Designing an antibody against an RbsD/FucU transport family protein

The target is a bacterial RbsD/FucU transport family protein, with the sequence: MLKGIPSILSPELLKVLMEMGHGDEIVLGDGNFPAASHAKRLVRCDGHGVPELLEAVLALFPLDTYGDQPVSLMAVVPGDPVQPVIWETYGELIGRHLPRAPMGQLERFAFYARAKEAYAIVATSESALYANIILRKGVVT

The starting antibody Fv, numbered sequentially along each chain, was: VH: QVQLVQSGSEVKKPGASVTVSCKASGYNFTRFSIHWVRQAPGQGLEWIGWINTYKGETNYGQKFEDRVSMTRETSISTAYMELRSLRSDDTAVYYCLTVMNYVLGFLEYWGQGTLVTVSS VL: DIQMTQSPSTLSASVGDRVTITCRASQTINKYLAWYQQKPGKAPNILIYKASELENGVPARFSGGGSGTEFTLTISGLQPDDFATYYCQQYKNTKDTFGQGTKVEIK

Backbone model:
Amino acid sequence: MLKGIPSILSPELLKVLMEMGHGDEIVLGDGNFPAASHAKRLVRCDGHGVPELLEAVLALFPLDTYGDQPVSLMAVVPGDPVQPVIWETYGELIGRHLPRAPMGQLERFAFYARAKEAYAIVATSESALYANIILRKGVVT
Amino acid sequence: QVQLVQSGSEVKKPGASVTVSCKASGYNFTRFSIHWVRQAPGQGLEWIGWINTYKGETNYGQKFEDRVSMTRETSISTAYMELRSLRSDDTAVYYCLTVMNYVLGFLEYWGQGTLVTVSS
Amino acid sequence: DIQMTQSPSTLSASVGDRVTITCRASQTINKYLAWYQQKPGKAPNILIYKASELENGVPARFSGGGSGTEFTLTISGLQPDDFATYYCQQYKNTKDTFGQGTKVEIK
Repeated sequence: MLKGIPSILSPELLKVLMEMGHGDEIVLGDGNFPAASHAKRLVRCDGHGVPELLEAVLALFPLDTYGDQPVSLMAVVPGDPVQPVIWETYGELIGRHLPRAPMGQLERFAFYARAKEAYAIVATSESALYANIILRKGVVT
Repeated sequence: QVQLVQSGSEVKKPGASVTVSCKASGYNFTRFSIHWVRQAPGQGLEWIGWINTYKGETNYGQKFEDRVSMTRETSISTAYMELRSLRSDDTAVYYCLTVMNYVLGFLEYWGQGTLVTVSS
Repeated sequence: DIQMTQSPSTLSASVGDRVTITCRASQTINKYLAWYQQKPGKAPNILIYKASELENGVPARFSGGGSGTEFTLTISGLQPDDFATYYCQQYKNTKDTFGQGTKVEIK
């Protein structure tokens, strides 16, 4: 462990976060997300939910403000009545760093396609449905 | 219902300090930021800064960095803005507001404003 | 800090007119721009966010446009309730700045 670094962040995840450049993307996948089959680089964070990992990542990871969409969620499939309460938690955590940042949505297969192009995918044990989130790295200023 | 209630008007002399309070109700205070904006009589809106109510981290406008301090007391859901070394051109209505992030956008809730008058 | 410049400072118009207010940023803010309406003695109300998205409950006669450094607010068919002062605000980063305002007055 290091001073100033959230203890939930493994050496492997820290290495990935450090190596990412401006505009690179990272996916935090829920427990049902096909992380292993879609990842260019897979980081396993089994036993952890997305909210606690997201909070720890955002302590170090600058969100992009040069593009239009620093944060993307996977849209609920048409006809599915699920209302993802976890998105309120994401808005809260994102807003602590970028108070007016919107969270965009991608249709499921567009989300999968975007995830395949991401620098890394983090596999988690998040049990909430539609809990996948894509973050685009900005610049440290 | 979300409500921000600010402290009453103040009259100060040049060189003094003022603290304006902003008490929040109707939501979990530590979940969303508090921002401060002022408006001099007959003038436009001027952003002062914001505070992360969860950890108390602040971001100030460049004009105010040397004279402003923003704090909060989470146990009473109250934010504070102190402006030091007052001058006559600091005479303004001071607003607090909260910004709540949602999918696709955000909502804002504004306090009623606090008049601070600086005169010799 | 990113500087926001509005024009005109004051605009005289009649009910039914189309009015356009412009806002320029000192550097690109992409679409991270909001428009506010303020009436005397009241706190401002947000009208538009993300340069062109109407806030819930805002009449369709209001529209926003632009990106990068140049932005517009247009009111089509000015109503008596629209005589107010209008502000643009950038929110690209953790610091928010306002334009100096445009007062829309009855001719």

All structures and outcomes here are model predictions, so experiments might show different effects on binding.

The first mutant combined heavy-chain N101D and F106L, and it ranked far worse than the starting design, which served as the reference. In CDR-H3, Asn101 had lain against target Gly91 and Pro99 and hydrogen-bonded to the backbone of Ala101. Asp101 instead touched target Gly95 and Pro99 and bonded to the backbone of Arg100. Leu106 still rested on target Arg100, as Phe106 had, and new contacts elsewhere did not rescue the design. A charge in a fairly nonpolar spot or the loss of a ring beside the arginine could each have been costly, but the pair did not separate them.

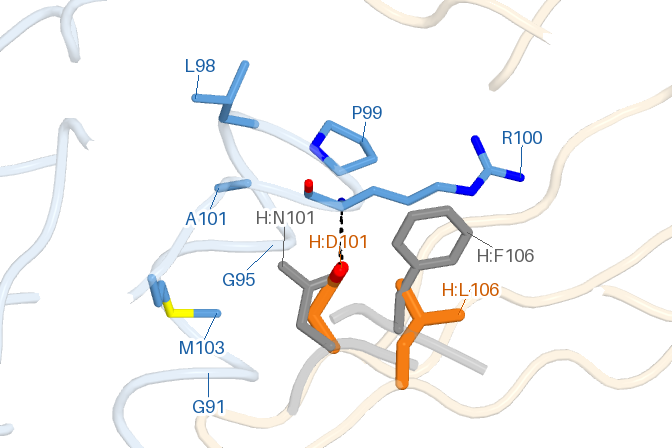
Heavy-chain N101D and F106L near target Gly91, Gly95, Pro99, Arg100 and Ala101, with old side chains in gray, new ones in orange and target residues in blue. Each close-up shows one of several predicted models, with close polar atoms joined by dashes; the text counts only contacts that most of the models share.

Heavy-chain N101L, made alone, was predicted to bind better. Leucine gave up the asparagine's backbone hydrogen bond and its contact with target Pro99, and settled against target Gly91, Ile94, Arg100 and Met103. Isoleucine and methionine offer a greasy surface, so this spot probably rewards nonpolar packing more than a hydrogen bond. That reading also fit the earlier result with aspartate. This mutant became the reference.

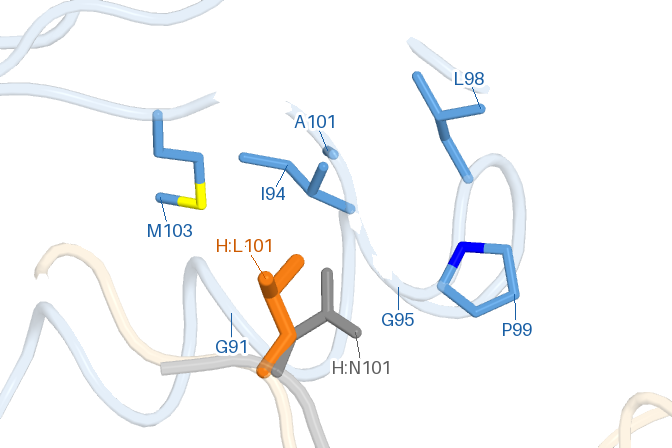
Heavy-chain N101L among target Gly91, Ile94, Pro99, Ala101 and Met103.

With heavy-chain Y54G and V99W, predicted affinity fell sharply. In the reference, Tyr54 of CDR-H2 leaned on target Arg96, and Val99 of CDR-H3 on target Arg100. The mutant could not be placed reliably on the target, so there were no new contacts to read. Glycine removes an entire ring and tryptophan needs far more room than valine, so either lost packing or crowding might have been responsible.

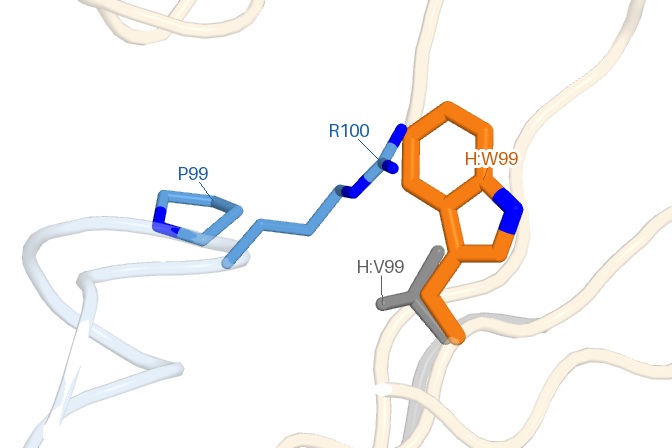
Heavy-chain V99W beside target Pro99 and Arg100.

Heavy-chain H35R together with N52L ranked far worse, and the way it bound was left uncertain. His35 of CDR-H1 had sat against target Pro99, while Asn52 of CDR-H2 had hydrogen-bonded to the backbone of target Arg96. Leucine's side chain cannot make that bond, and a long arginine would bring extra positive charge close to target Arg100. Both are plausible liabilities, though neither was tested alone.

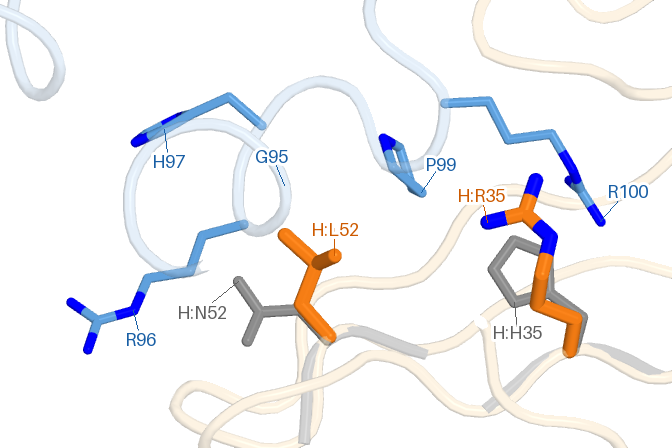
Heavy-chain H35R and N52L, laid onto the earlier design's pose, near target Arg96, His97, Pro99 and Arg100.

Next came heavy-chain R31K with light-chain D96E, and predicted affinity rose. In CDR-H1, Lys31 preserved the packing and salt bridge that Arg31 had made with target Glu92. In CDR-L3, Glu96 kept the salt bridge to target Arg100 and also packed against it, perhaps because glutamate reaches one carbon further than aspartate. Light-chain Tyr32 and Lys92 gained contact with target Thr65 as well. Both mutations kept the charge while changing the side chain that carried it. The credit could not be divided, and both passed into the new reference.

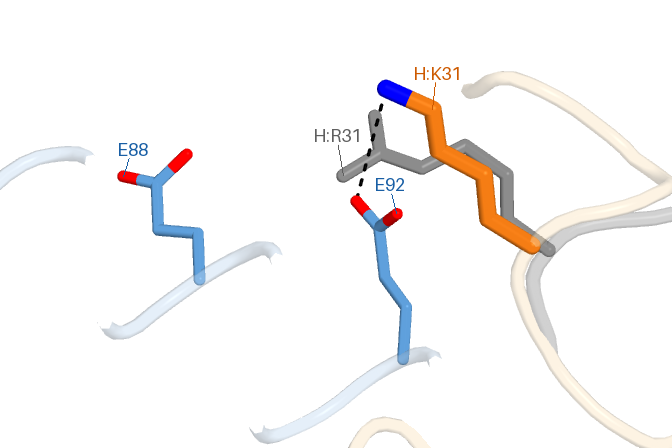
Heavy-chain R31K near target Glu88 and Glu92.

Pairing heavy-chain F32S with light-chain N93G left the ranking about the same. Phe32 in CDR-H1 had only grazed target Glu92, and serine made no lasting contact. In CDR-L3, Gly93 brushed target Thr65 and Leu98 as lightly as Asn93 had. Heavy-chain Ser33 and Val99 gained contact with target Pro99. The two trimmed side chains apparently had little to lose in this design, and the reference was kept.

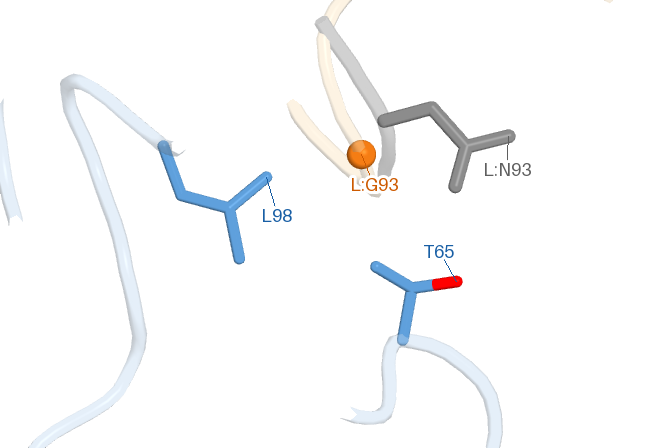
Light-chain N93G near target Thr65 and Leu98.

A mutant carrying K31Y in both the heavy chain and the light chain was predicted to bind worse. Heavy-chain Tyr31 still lay against target Glu92, but a neutral ring could not replace the salt bridge. Light-chain Tyr31, in CDR-L1, stayed at the fringe of target Asp68, much like the lysine before it. Light-chain Lys92 also lost its contact with target Thr65. The missing salt bridge was the most obvious suspect, although both mutations removed a positive charge near an acidic target residue.

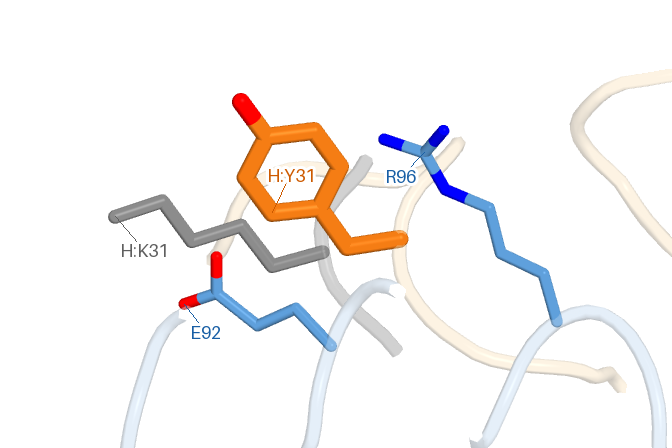
Heavy-chain K31Y beside target Glu92 and Arg96.

Heavy-chain L107T and light-chain K92R together made no clear difference to predicted affinity and were set aside. Position 107 in CDR-H3 had no persistent contact with the target as either leucine or threonine. In CDR-L3, Arg92 reached target Tyr66 as well as the Thr65 that lysine had touched, but light-chain Asn30 lost its hydrogen bond to the backbone of target Gly67. The gain and the loss may have offset each other.

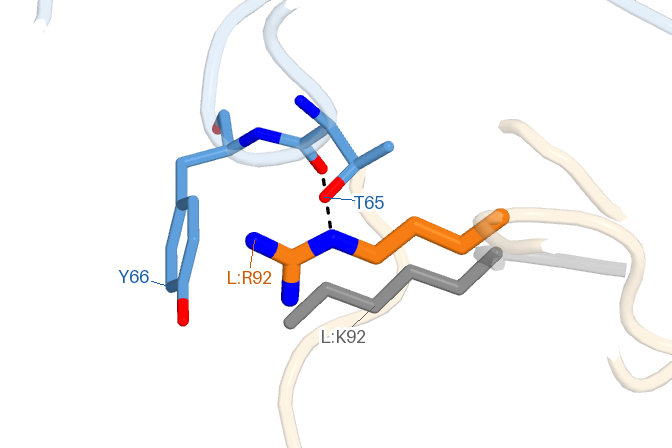
Light-chain K92R beside target Thr65 and Tyr66.

Heavy-chain Y102K with L104G, both in CDR-H3, ranked better. Lys102 only skimmed target Met103, as Tyr102 had. Leu104 had made a glancing contact with target Gln105, whereas Gly104 formed a backbone-to-backbone hydrogen bond with target Met103. Heavy-chain Val99 also gained contact with target Pro99. Glycine allows backbone angles that other residues resist, which may have let the loop meet this target strand, though a contribution from the lysine could not be excluded. Both mutations joined the reference.

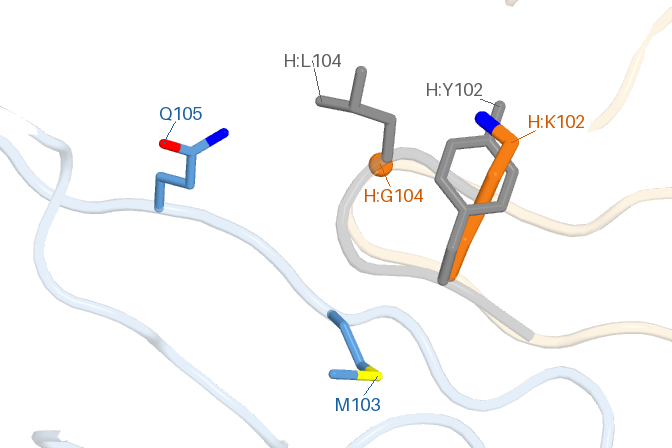
Heavy-chain Y102K and L104G near target Met103 and Gln105.

Light-chain N93D ranked about level with that reference and was not adopted. By this stage Asn93 packed against target Thr65 and hydrogen-bonded to it, while aspartate kept only a faint touch on Thr65 and Leu98. Light-chain Lys50 gained a hydrogen bond to target Gln69. Either that compensated, or the bond to Thr65 was worth little, as is common where water can take a partner's place.

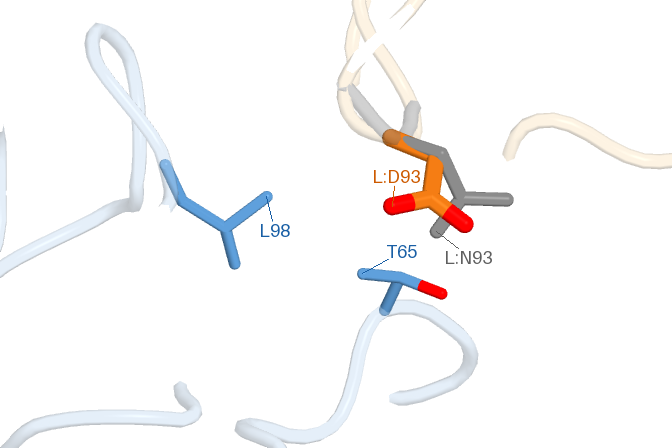
Light-chain N93D near target Thr65 and Leu98.

Predicted affinity also held steady with heavy-chain S33G, so the reference stood. Ser33 in CDR-H1 had been only marginally in touch with target Pro99, and glycine made no stable contact. Heavy-chain Val99 slipped off target Pro99, while light-chain Lys50 again bonded to target Gln69. The serine side chain seemed dispensable.

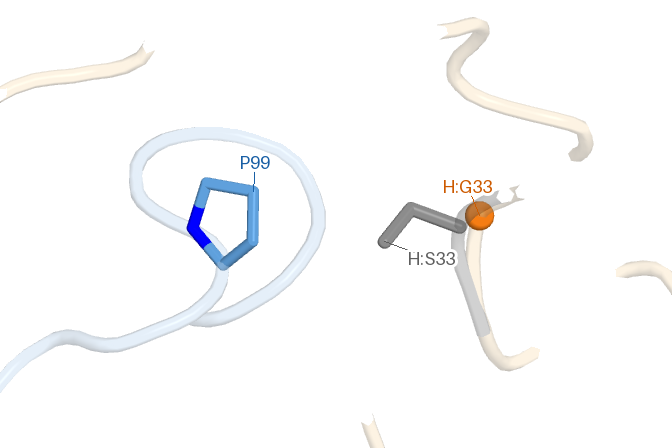
Heavy-chain S33G near target Pro99.

The mutant with heavy-chain F32L and light-chain N30L ranked worse. Phe32 now packed against target Glu92, and leucine lost that contact. In CDR-L1, Asn30 had hydrogen-bonded to the backbone of target Tyr66 and Gly67 and to Asp68, whereas Leu30 merely lay against Tyr66 and Gly67. Packing by heavy-chain Val99 and Val103 and light-chain Lys92 also thinned. Since serine had been tolerated at heavy-chain position 32, the lost hydrogen bonds were the likelier cause, although that earlier mutant had a different background and a second mutation. Exposed backbone groups generally favor a polar partner.

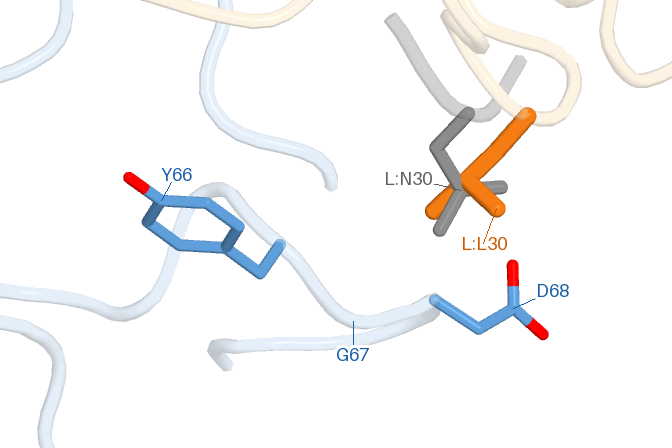
Light-chain N30L beside target Tyr66, Gly67 and Asp68.

Light-chain Y91N lowered predicted affinity. Both residues at this CDR-L3 position touched target Arg100, but asparagine offers a much smaller surface and no aromatic face for the arginine's flat, charged end. Heavy-chain Val99 lost contact with target Pro99, and heavy-chain Val103 with target Met103, suggesting that the ring also helped seat CDR-H3. The bond from light-chain Lys50 to target Gln69 reappeared without making up the deficit.

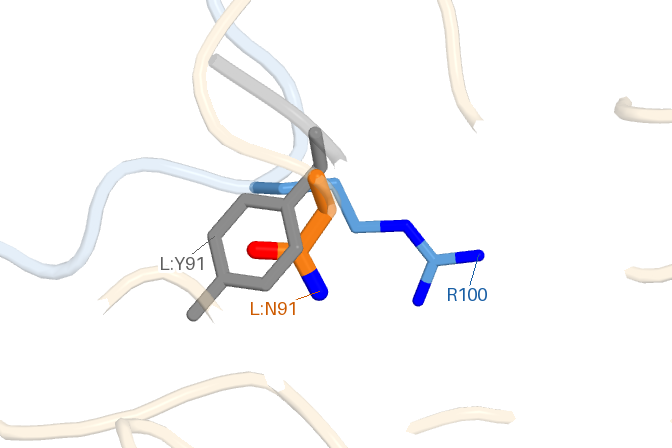
Light-chain Y91N beside target Arg100.

Heavy-chain Y54F was predicted to bind about as well as the reference and did not replace it. Phenylalanine rested on target Arg96 just as tyrosine had. The two differ only by a hydroxyl group, so the ring probably supplied whatever this position contributed.

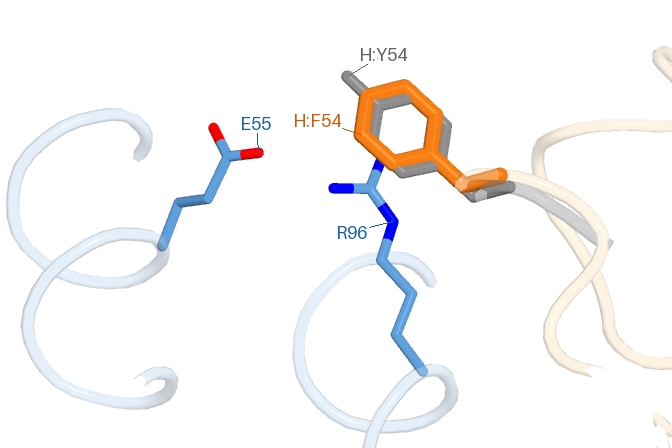
Heavy-chain Y54F near target Glu55 and Arg96.

With light-chain Y91W, the ranking was essentially unchanged, and tyrosine was retained. Tryptophan kept the contact with target Arg100 and extended to Pro102, while light-chain Lys50 bonded to target Gln69. Read alongside Y91N, this suggested that the position needs an aromatic ring but gains little from a larger one.

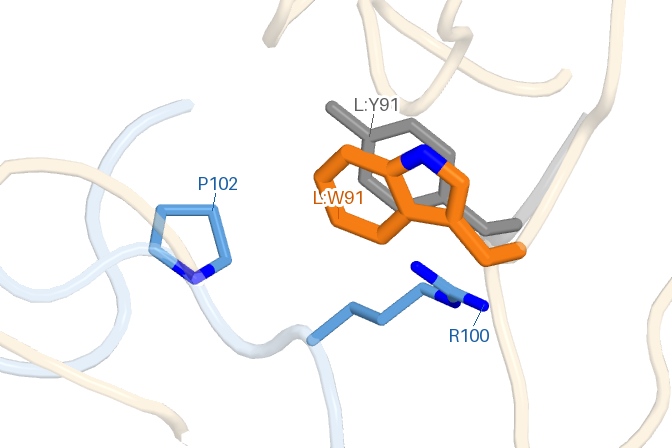
Light-chain Y91W beside target Arg100 and Pro102.

Predicted affinity fell with heavy-chain F106Q. Glutamine still packed against target Arg100 and even added a hydrogen bond to it, and light-chain Lys50 gained bonds to target Asp68 and Gln69. However, heavy-chain Val99 left target Pro99, and light-chain Asn30 lost its bond to target Gly67. An added hydrogen bond need not be a net gain, since polar groups must shed water to form it. The phenylalanine ring probably suited the arginine better, which was consistent with the earlier mutant containing F106L.

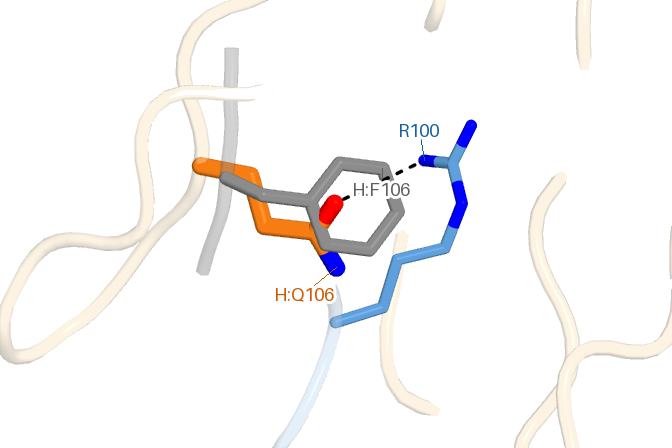
Heavy-chain F106Q beside target Arg100.

Heavy-chain N52R combined with light-chain K50N was predicted to bind worse. Arg52 kept the asparagine's packing and backbone hydrogen bond at target Arg96 and added a bond to the backbone of His97. In CDR-L2, Lys50 had hovered near target Asp68, Gln69 and Pro102, while Asn50 packed on Pro102 alone. Elsewhere, light-chain Lys31 gained contact with target Asp68, but light-chain Asn30 lost its bond to target Gly67 and light-chain Lys92 left target Tyr66. The contacts gave no single explanation, though placing one arginine beside another may have carried an electrostatic cost.

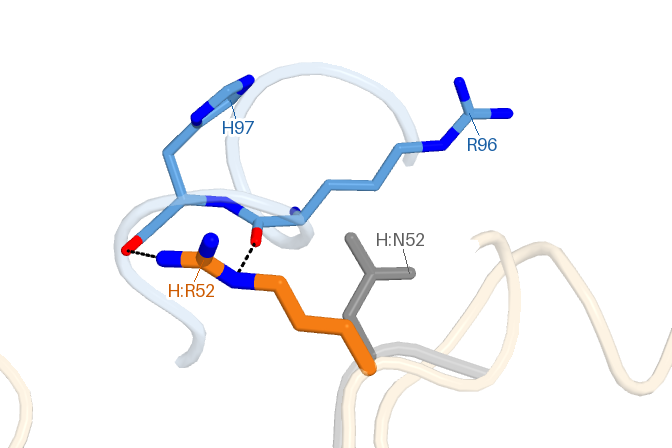
Heavy-chain N52R beside target Arg96 and His97.

The best design overall carried heavy-chain R31K, N101L, Y102K and L104G with light-chain D96E. It ranked far better than the starting design, and its interface was predicted with confidence. Its sequence was: VH: QVQLVQSGSEVKKPGASVTVSCKASGYNFTKFSIHWVRQAPGQGLEWIGWINTYKGETNYGQKFEDRVSMTRETSISTAYMELRSLRSDDTAVYYCLTVMLKVGGFLEYWGQGTLVTVSS VL: DIQMTQSPSTLSASVGDRVTITCRASQTINKYLAWYQQKPGKAPNILIYKASELENGVPARFSGGGSGTEFTLTISGLQPDDFATYYCQQYKNTKETFGQGTKVEIK

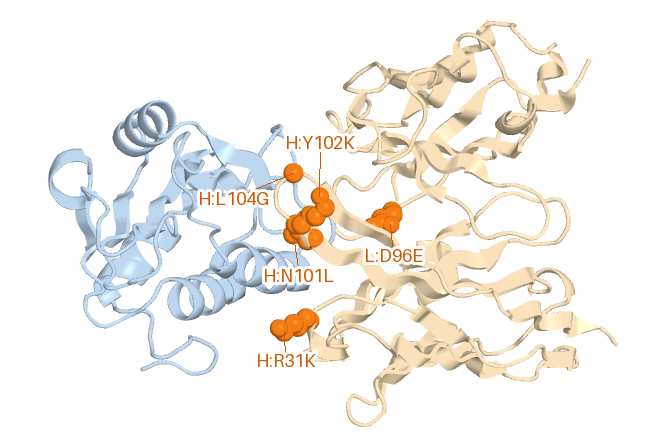
The whole final complex, with the target in pale blue, the binder in pale orange and the side chains that differ from the start as orange spheres.

For this target, the predictions favor surrounding Arg100 with both aromatic rings and acids: phenylalanine at heavy-chain 106, tyrosine or tryptophan at light-chain 91, and glutamates at heavy-chain 108 and light-chain 96. They favor leucine at heavy-chain 101 against target Ile94 and Met103, the only gain traced to a single mutation. Nearby, heavy-chain Val103 covers target Leu73, Trp87, Met103 and Gln105, and glycine at heavy-chain 104, introduced with Lys102, appears to allow backbone pairing with the target. Heavy-chain His35, Trp50 and Val99 enclose target Pro99, and a ring at heavy-chain 54 lies on target Arg96. The preferred polar anchors are a positive charge at heavy-chain 31 for target Glu92, asparagine at heavy-chain 52 for the backbone of target Arg96, and asparagine at light-chain 30 for the target loop from Tyr66 to Asp68.

The predictions argue against replacing the rings around target Arg100 with smaller polar side chains. Less certainly, because these mutations came in pairs, they disfavor an acid at heavy-chain 101, bulkier residues near target Pro99, glycine at heavy-chain 54, and replacing the polar anchors with residues of different chemistry. Heavy-chain 33 and 107 and light-chain 93 tolerated the substitutions tried, but offered no predicted gain.